A binder for this site on CheW, a chemotaxis coupling protein from Bacillota, has to cover exposed aromatic and aliphatic side chains while accommodating the charges and polar groups among them. Burying nonpolar surface is generally favorable, but stripping water from a polar group is costly unless it finds a new partner. Every structure and every effect on binding described here is a computational prediction, not a measurement.

The target sequence: MQVVVFSLGQSTYAVEALAVQEIIRRPEYTTLPEAPRHILGLMDFRGLSIPLIHLGHMLSVSAAEEGLRAIVVGSDGFVTAFMVDDVDDVLNLPPESIEPVPSIVSSPFSVPKAVARIKGRLIIVIDPIKLLIRGQELFKQTSRPLFFD

The starting design, a 94-residue minibinder: DKSFEFWKNFNKAKKELKKKLKGKKVTEAQINMLALMLVFVFEELNPSAEERIKLINKVMIKKLVEFVKGKPSKKERKEIFEELKEEFKEILKQ

Co-folded model of the target and the binder:
Amino acid sequence: MQVVVFSLGQSTYAVEALAVQEIIRRPEYTTLPEAPRHILGLMDFRGLSIPLIHLGHMLSVSAAEEGLRAIVVGSDGFVTAFMVDDVDDVLNLPPESIEPVPSIVSSPFSVPKAVARIKGRLIIVIDPIKLLIRGQELFKQTSRPLFFD
Amino acid sequence: DKSFEFWKNFNKAKKELKKKLKGKKVTEAQINMLALMLVFVFEELNPSAEERIKLINKVMIKKLVEFVKGKPSKKERKEIFEELKEEFKEILKQ
Repeated sequence: MQVVVFSLGQSTYAVEALAVQEIIRRPEYTTLPEAPRHILGLMDFRGLSIPLIHLGHMLSVSAAEEGLRAIVVGSDGFVTAFMVDDVDDVLNLPPESIEPVPSIVSSPFSVPKAVARIKGRLIIVIDPIKLLIRGQELFKQTSRPLFFD
Repeated sequence: DKSFEFWKNFNKAKKELKKKLKGKKVTEAQINMLALMLVFVFEELNPSAEERIKLINKVMIKKLVEFVKGKPSKKERKEIFEELKEEFKEILKQ
């Protein structure tokens, strides 16, 4: 399984390379008024407005306030961008390196699907579909109060 | 998933808004605010796809442009949202 490897603080994550449509340096985006910390705003991607989400804040993990990269994740014509600290590598994960998520690896949105052990690294493998769904739900939920609160 | 449908409808509304806003000096942030307002009004009124195009074409866009350029407070955004919803109900009666 080929994956894009990225960092959030001291932790290493990965997402299937087939779900990554682009890796962007210094994405340009438009903020939303009164948005929470995990919603950076909207960016233009191939003629569409897509959410840009601070992934560390979304997952409640320690991460840089301004990451070096955004990863554009897409499936079935739906795309969302996630700011990460940096993109470290692209690896092929052998099936035997992949394990079930340990109980101590918890997430508010259950986006981890597996853990990989490779060359002394522990890599948290993220489900790209759950990441997309949760990211877009979170953006919708936080933008609605702009008009109703 | 309803979240994917929301973003599909947001981008459709934004595309139609950009057509009506051509030549008017509005920022991308202002267009985004108008598109969000429209999509949330559409979620409450649940118009057909054809009706959504009619509503965007008949709305008093100059009033909405003046409103977003005034950097409205959250309370003001709520007020114009309710006014827009009432305007759209009247258009749908025609």

The binder meets the target with helices 1, 2 and 5. Each design is made from the running best and compared with it, and all replacements are in the binder.

Problem. What does K14L, in helix 1, do to the starting design?

Solution. It is predicted to weaken binding greatly. K14 hydrogen-bonds to target S49, which leucine cannot do, and the new design has no reliable placement on the target. This strand residue probably needs a polar partner.

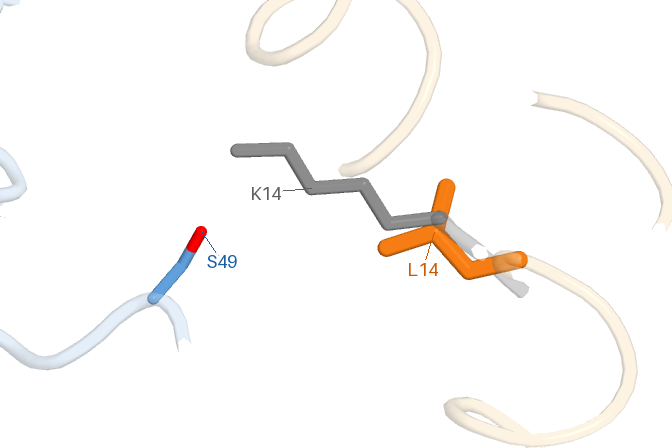
K14L, laid onto the earlier design's pose, beside target S49, with the old side chain gray, the new one orange and target residues blue. Dashes in these pictures mark polar contacts in a single prediction; the discussion ignores those that don't recur across predictions.

Problem. How does M33I, in helix 2, fare?

Solution. It comes out ahead in the prediction and becomes the running best. Isoleucine keeps methionine's contacts with target P33 and F147, and its stiffer, branched side chain may fill that nonpolar space with less loss of freedom. In helix 5, binder R77 gains contact with target L146 and binder K78 with target F148, while binder K74 leaves target D149.

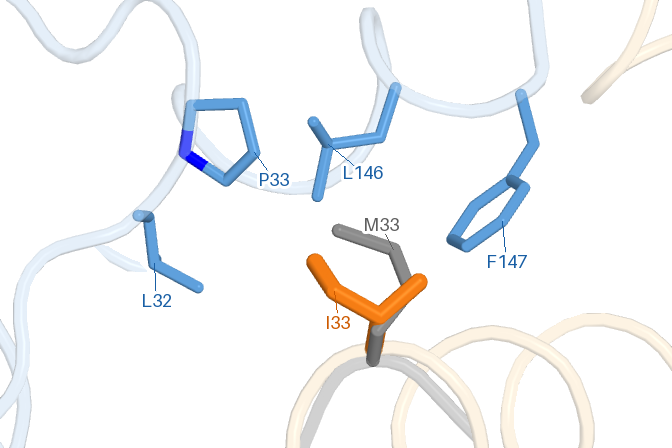
M33I among target L32, P33, L146 and F147.

Problem. What follows from E28L, in helix 2?

Solution. Computed binding goes down sharply. Glutamate only grazes target T30 and S49, and leucine grazes just T30, while binder F10 gains contact with S49. Such small shifts do not explain the loss.

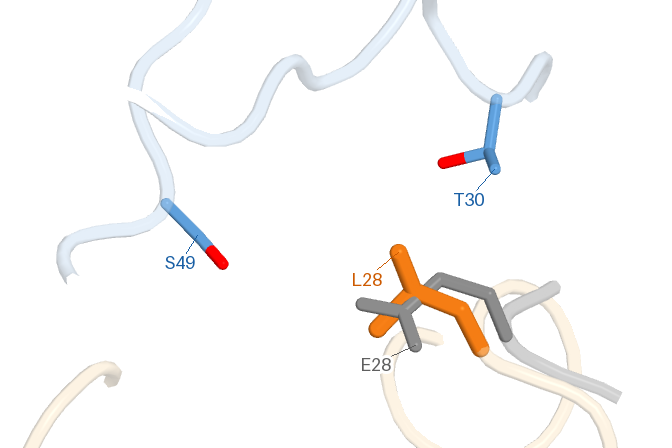
E28L near target T30 and S49.

Problem. D1Y+E43K alters the N-terminus and helix 2. What is the result?

Solution. The design is far inferior by the score. Tyrosine rests more fully on target I133 than aspartate does, but E43's salt bridge to target K140 gives way to two neighboring positive charges. Repulsion is a likely cause, though neither replacement is tested alone.

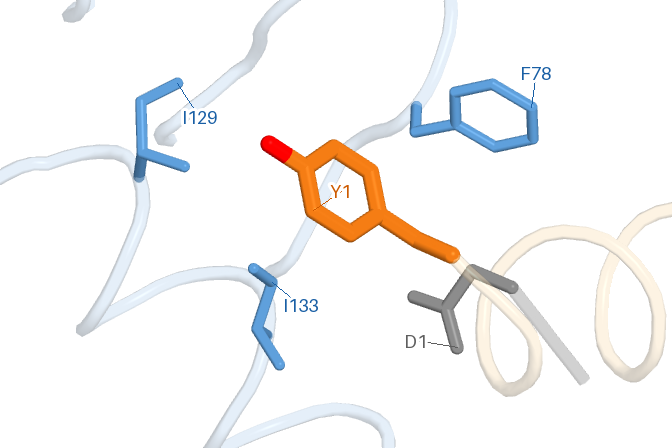
D1Y near target F78, I129 and I133.

Problem. How does K2E+F6P+E43R, spanning helices 1 and 2, compare?

Solution. It falls far behind in the prediction, and its position on the target is uncertain. K2 has no lasting target contact to lose. F6 lies against target K140, and proline both removes that ring and tends to break helices. Arginine at 43 cannot keep the salt bridge to K140. Either change could be responsible.

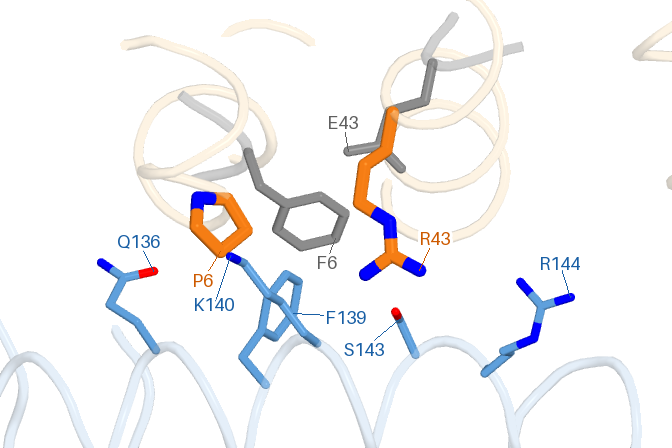
E43R and F6P with target Q136, F139, K140, S143 and R144.

Problem. What does A29L+I33V do in helix 2?

Solution. It is predicted to diminish binding. A29 skims target T30 and T31, whereas leucine reaches target L32 and P33. Valine still touches target P33 and F147, but with one carbon fewer than isoleucine. A looser fit at 33 or crowding at 29 could account for the decline.

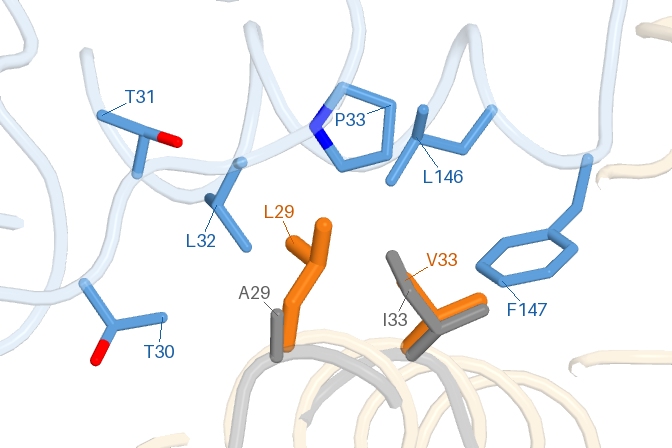
I33V and A29L near target T30, T31, L32, P33, L146 and F147.

Problem. What is the effect of R77D, in helix 5?

Solution. Computed binding drops steeply. Binder R77 forms a salt bridge with target E34, hydrogen-bonds to the backbone of target L146, and lies against L146 and F147. Short, negative aspartate is unsuited to these roles and would probably repel E34. No dependable complex emerges.

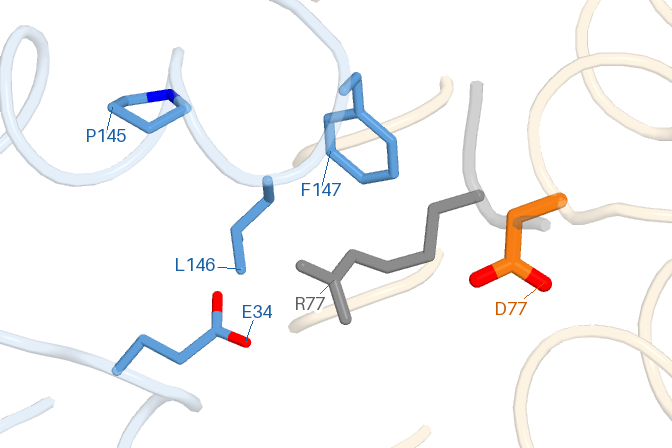
R77D, laid onto the earlier design's pose, with target E34, P145, L146 and F147.

Problem. How does F40V+R77F+F81K, in helices 2 and 5, turn out?

Solution. It is far inferior by the score, with no trustworthy binding arrangement. Binder F40 spans target K140, S143, R144, F147 and F148, and binder F81 also covers the last two. Valine shrinks that cover, lysine brings a charge to it, and phenylalanine at 77 cannot pair with target E34. Their separate costs are unknown.

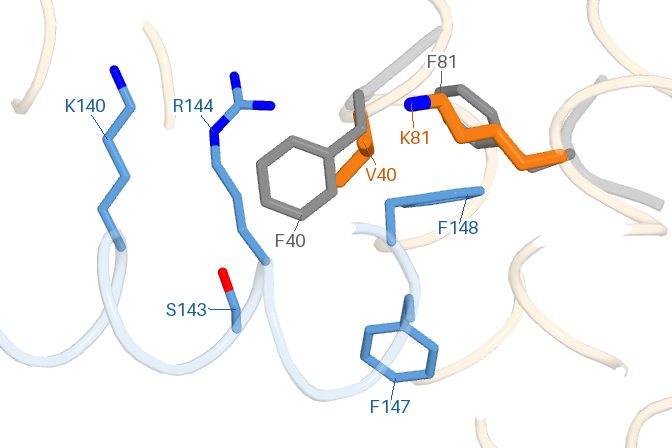
F40V and F81K with target K140, S143, R144, F147 and F148.

Problem. What happens with L36W, in helix 2?

Solution. Predicted binding weakens greatly, and the binder is no longer placed with any certainty. L36 sits among target L32, S143 and F147. Tryptophan is also hydrophobic, but its double ring is probably too large for this space.

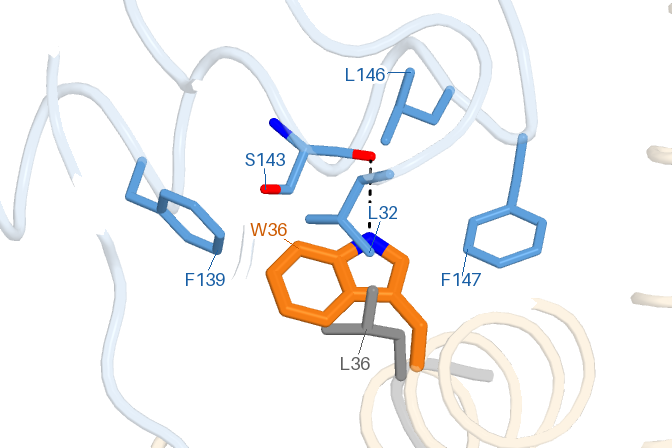
L36W among target L32, F139, S143, L146 and F147.

Problem. Where does F4I+K74L+R77E, in helices 1 and 5, stand?

Solution. It comes out far behind in the prediction and finds no convincing fit. In the running best, F4 touches target F78 and K74 hydrogen-bonds to the backbone of target F148. Glutamate at 77 brings a like charge toward target E34, as aspartate does. That may be enough, but the other replacements could contribute.

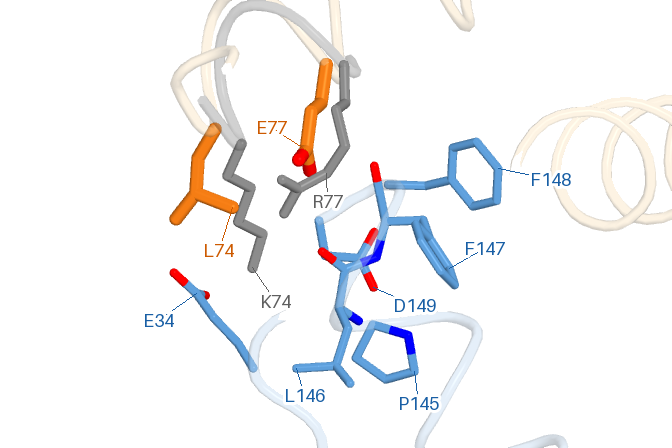
R77E and K74L with target E34 and P145 through D149.

Problem. What does W7F+F40M, in helices 1 and 2, bring?

Solution. Computed binding is essentially unchanged, and the running best stays. Like tryptophan, F7 touches target P51, Q136 and F139, but it trades target L42 for L48, I50 and F78. M40 keeps phenylalanine's contacts except target K140. Elsewhere, binder F6 and F10 gain target F139, while binder I33 and L36 lose target F147. Both positions seem to accept another sizable nonpolar residue, although opposing effects could cancel.

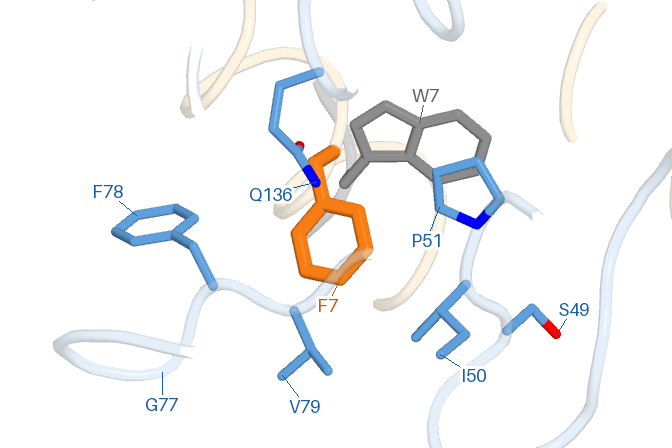
W7F near target S49, I50, P51, G77, F78, V79 and Q136.

Problem. How does N32L+R77H, in helices 2 and 5, perform?

Solution. It is predicted to diminish binding severely, leaving the complex ill defined. Binder N32 touches target L42, a plausible neighbor for leucine. Histidine, however, is shorter than arginine and mostly uncharged, so it probably cannot keep the bridge to target E34. The effect of N32L cannot be separated out.

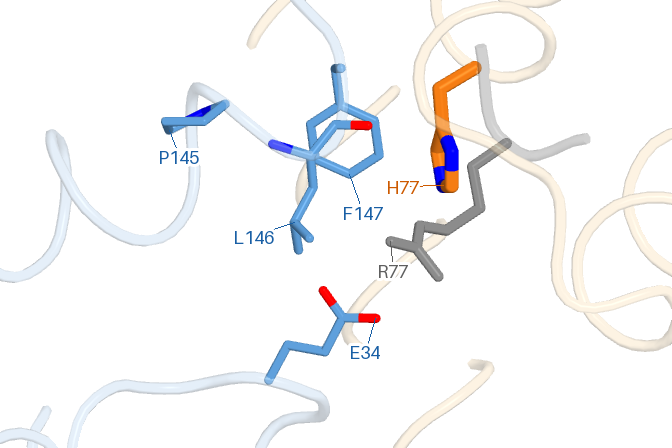
R77H with target E34, P145, L146 and F147.

Problem. What comes of N11I, in helix 1?

Solution. Computed binding goes far down. Asparagine touches target L48 and hydrogen-bonds to the backbone of target S49. Isoleucine only leans on S49. Binder F6, F10 and L36 gain target F139, but binder I33 loses target F147 and L36 loses target L32. Added nonpolar contact apparently cannot make up for the hydrogen bond.

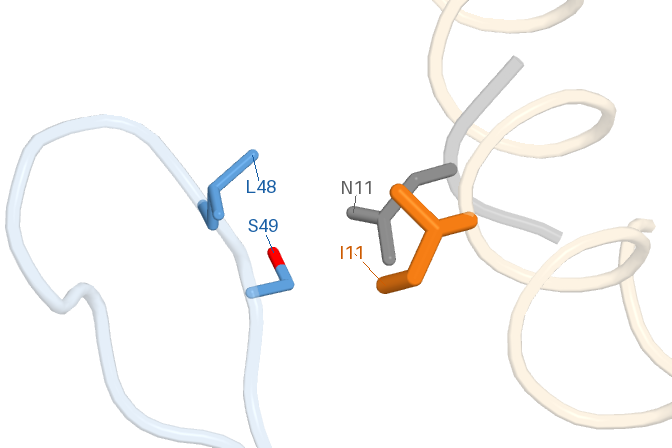
N11I beside target L48 and S49.

Problem. What does L36Y+K74Y, in helices 2 and 5, produce?

Solution. The design is much inferior by the score. Y36 keeps leucine's neighbors, and Y74 keeps the hydrogen bond to the backbone of target F148 while resting on target P145, L146 and F148. However, binder I33 loses target P33, and binder R77 loses its bridge to target E34 and its side-by-side contact with L146. The added bulk may displace these residues, though which tyrosine matters is unresolved.

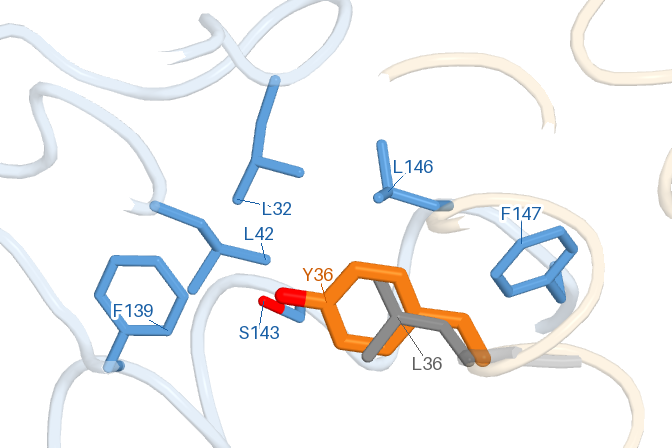
L36Y among target L32, L42, F139, S143, L146 and F147.

Problem. How does D1N+M60P, at the N-terminus and in a loop, compare?

Solution. It is predicted to strengthen binding and becomes the running best. Aspartate brushes target I133, and asparagine brushes I133 and E137. Neither residue at 60 has a lasting target contact. Removing a negative charge near E137 or stiffening the loop might help, but the contacts do not settle the reason.

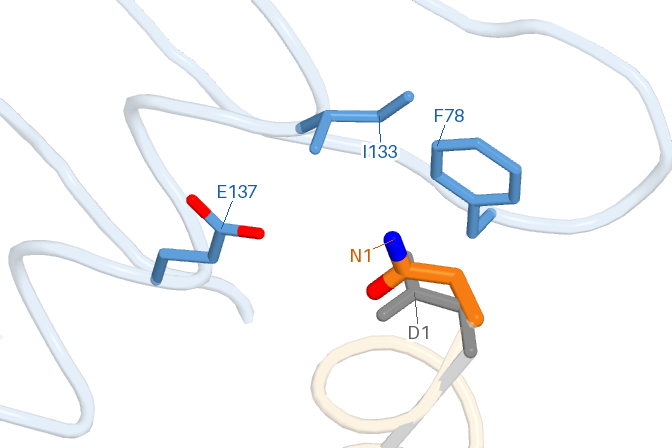
D1N near target F78, I133 and E137.

Problem. What is the outcome of F4E+E16K+F40Y, in helices 1 and 2?

Solution. It comes out ahead in the prediction, and all three replacements are carried forward. Y40 keeps phenylalanine's contacts and adds a hydrogen bond to target S143, suiting a patch that is both aromatic and polar. F4 rests on target F78, whereas E4 only skims target D76, G77 and F78. Binder S3 and W7 now reach F78, though they lose contact with target E137 and Q136, respectively. Position 16 stays clear of the target. The new hydrogen bond is a plausible contributor, but its effect is not isolated.

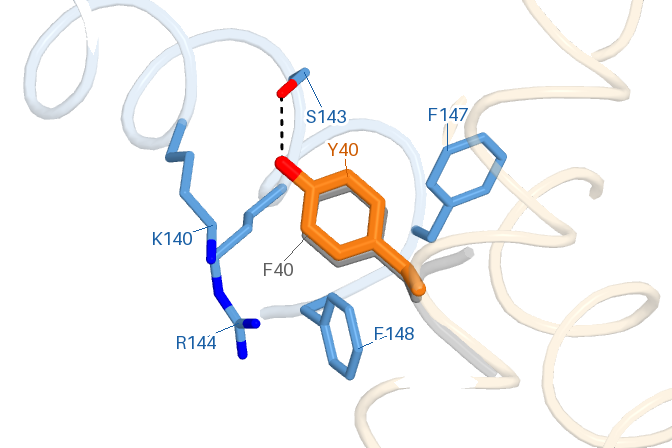
F40Y with target K140, S143, R144, F147 and F148.

Problem. What does S3D do in helix 1?

Solution. Predicted binding holds about level, so S3 is kept. Aspartate touches target F78 and Q136 just as serine does. Binder E4 gains target G77, and binder Y40 loses target K140. Either small polar residue seems acceptable here.

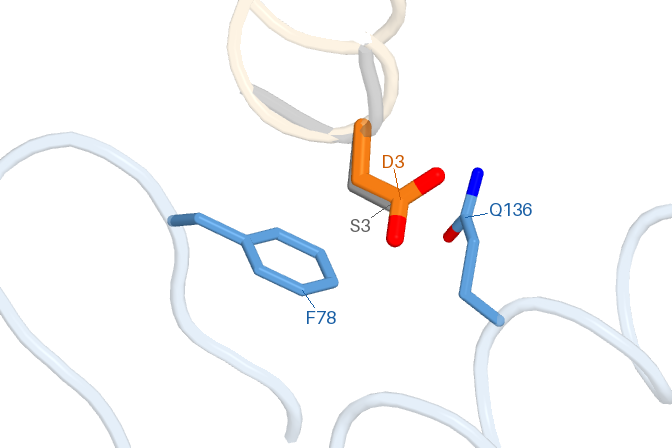
S3D beside target F78 and Q136.

Problem. How does I33A, in helix 2, fare?

Solution. Computed binding falls sharply. Isoleucine lies against target P33 and F147, while alanine scarcely reaches F147. Binder F6 and L36 also lose target F139, and new contacts, including a hydrogen bond from Y40 to the backbone of target R144, do not compensate. Alanine probably leaves a nonpolar pocket unfilled.

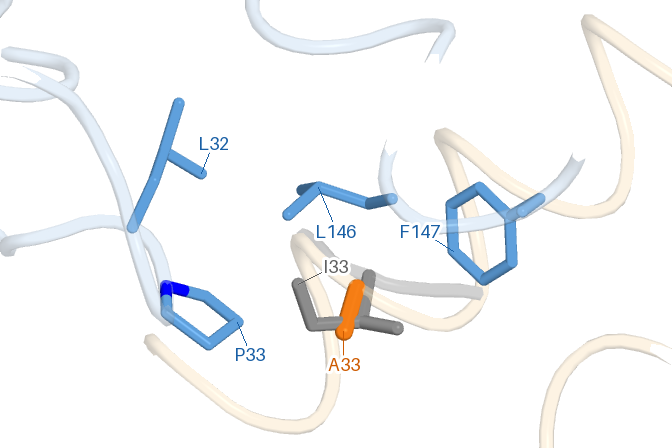
I33A among target L32, P33, L146 and F147.

The best design overall carries D1N+F4E+E16K+M33I+F40Y+M60P. It comes out far ahead of the start in the prediction, with a confidently modelled interface.

Its sequence: NKSEEFWKNFNKAKKKLKKKLKGKKVTEAQINILALMLVYVFEELNPSAEERIKLINKVPIKKLVEFVKGKPSKKERKEIFEELKEEFKEILKQ

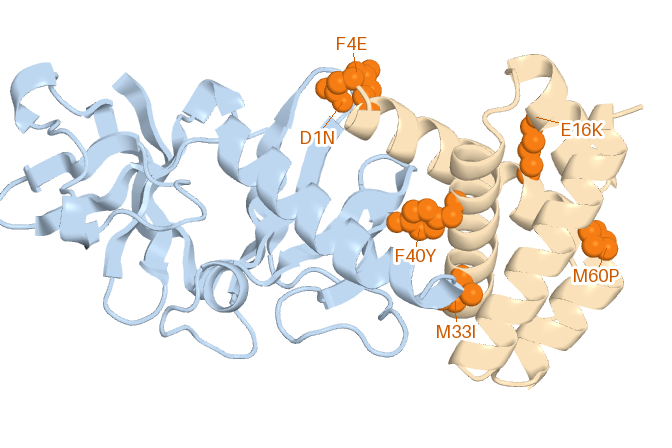
The whole final complex, with the target pale blue, the binder pale orange and the side chains that differ from the start as orange spheres.

For this target, the predictions favor a closely fitted nonpolar core around target P33, F139, F147 and F148. Isoleucine does best of the residues tried at binder position 33, and leucine does best at 36. Position 40 suits a large side chain, with tyrosine also able to hydrogen-bond to target S143. Binder F81 covers target F147 and F148, and an aromatic residue at 7 covers target P51 and F139.

Around that core, the predictions favor specific polar partners: binder N11 and K14 for target S49, binder R77 for target E34 and the L146 backbone, and, on less direct evidence, binder E43 for target K140 and R144. Binder E28 is worth keeping, although its role is unclear. They disfavor leucine or isoleucine in place of the polar residues at 11, 14 and 28, alanine at 33, bulky rings at 36, and charge reversal at 77 and probably at 43.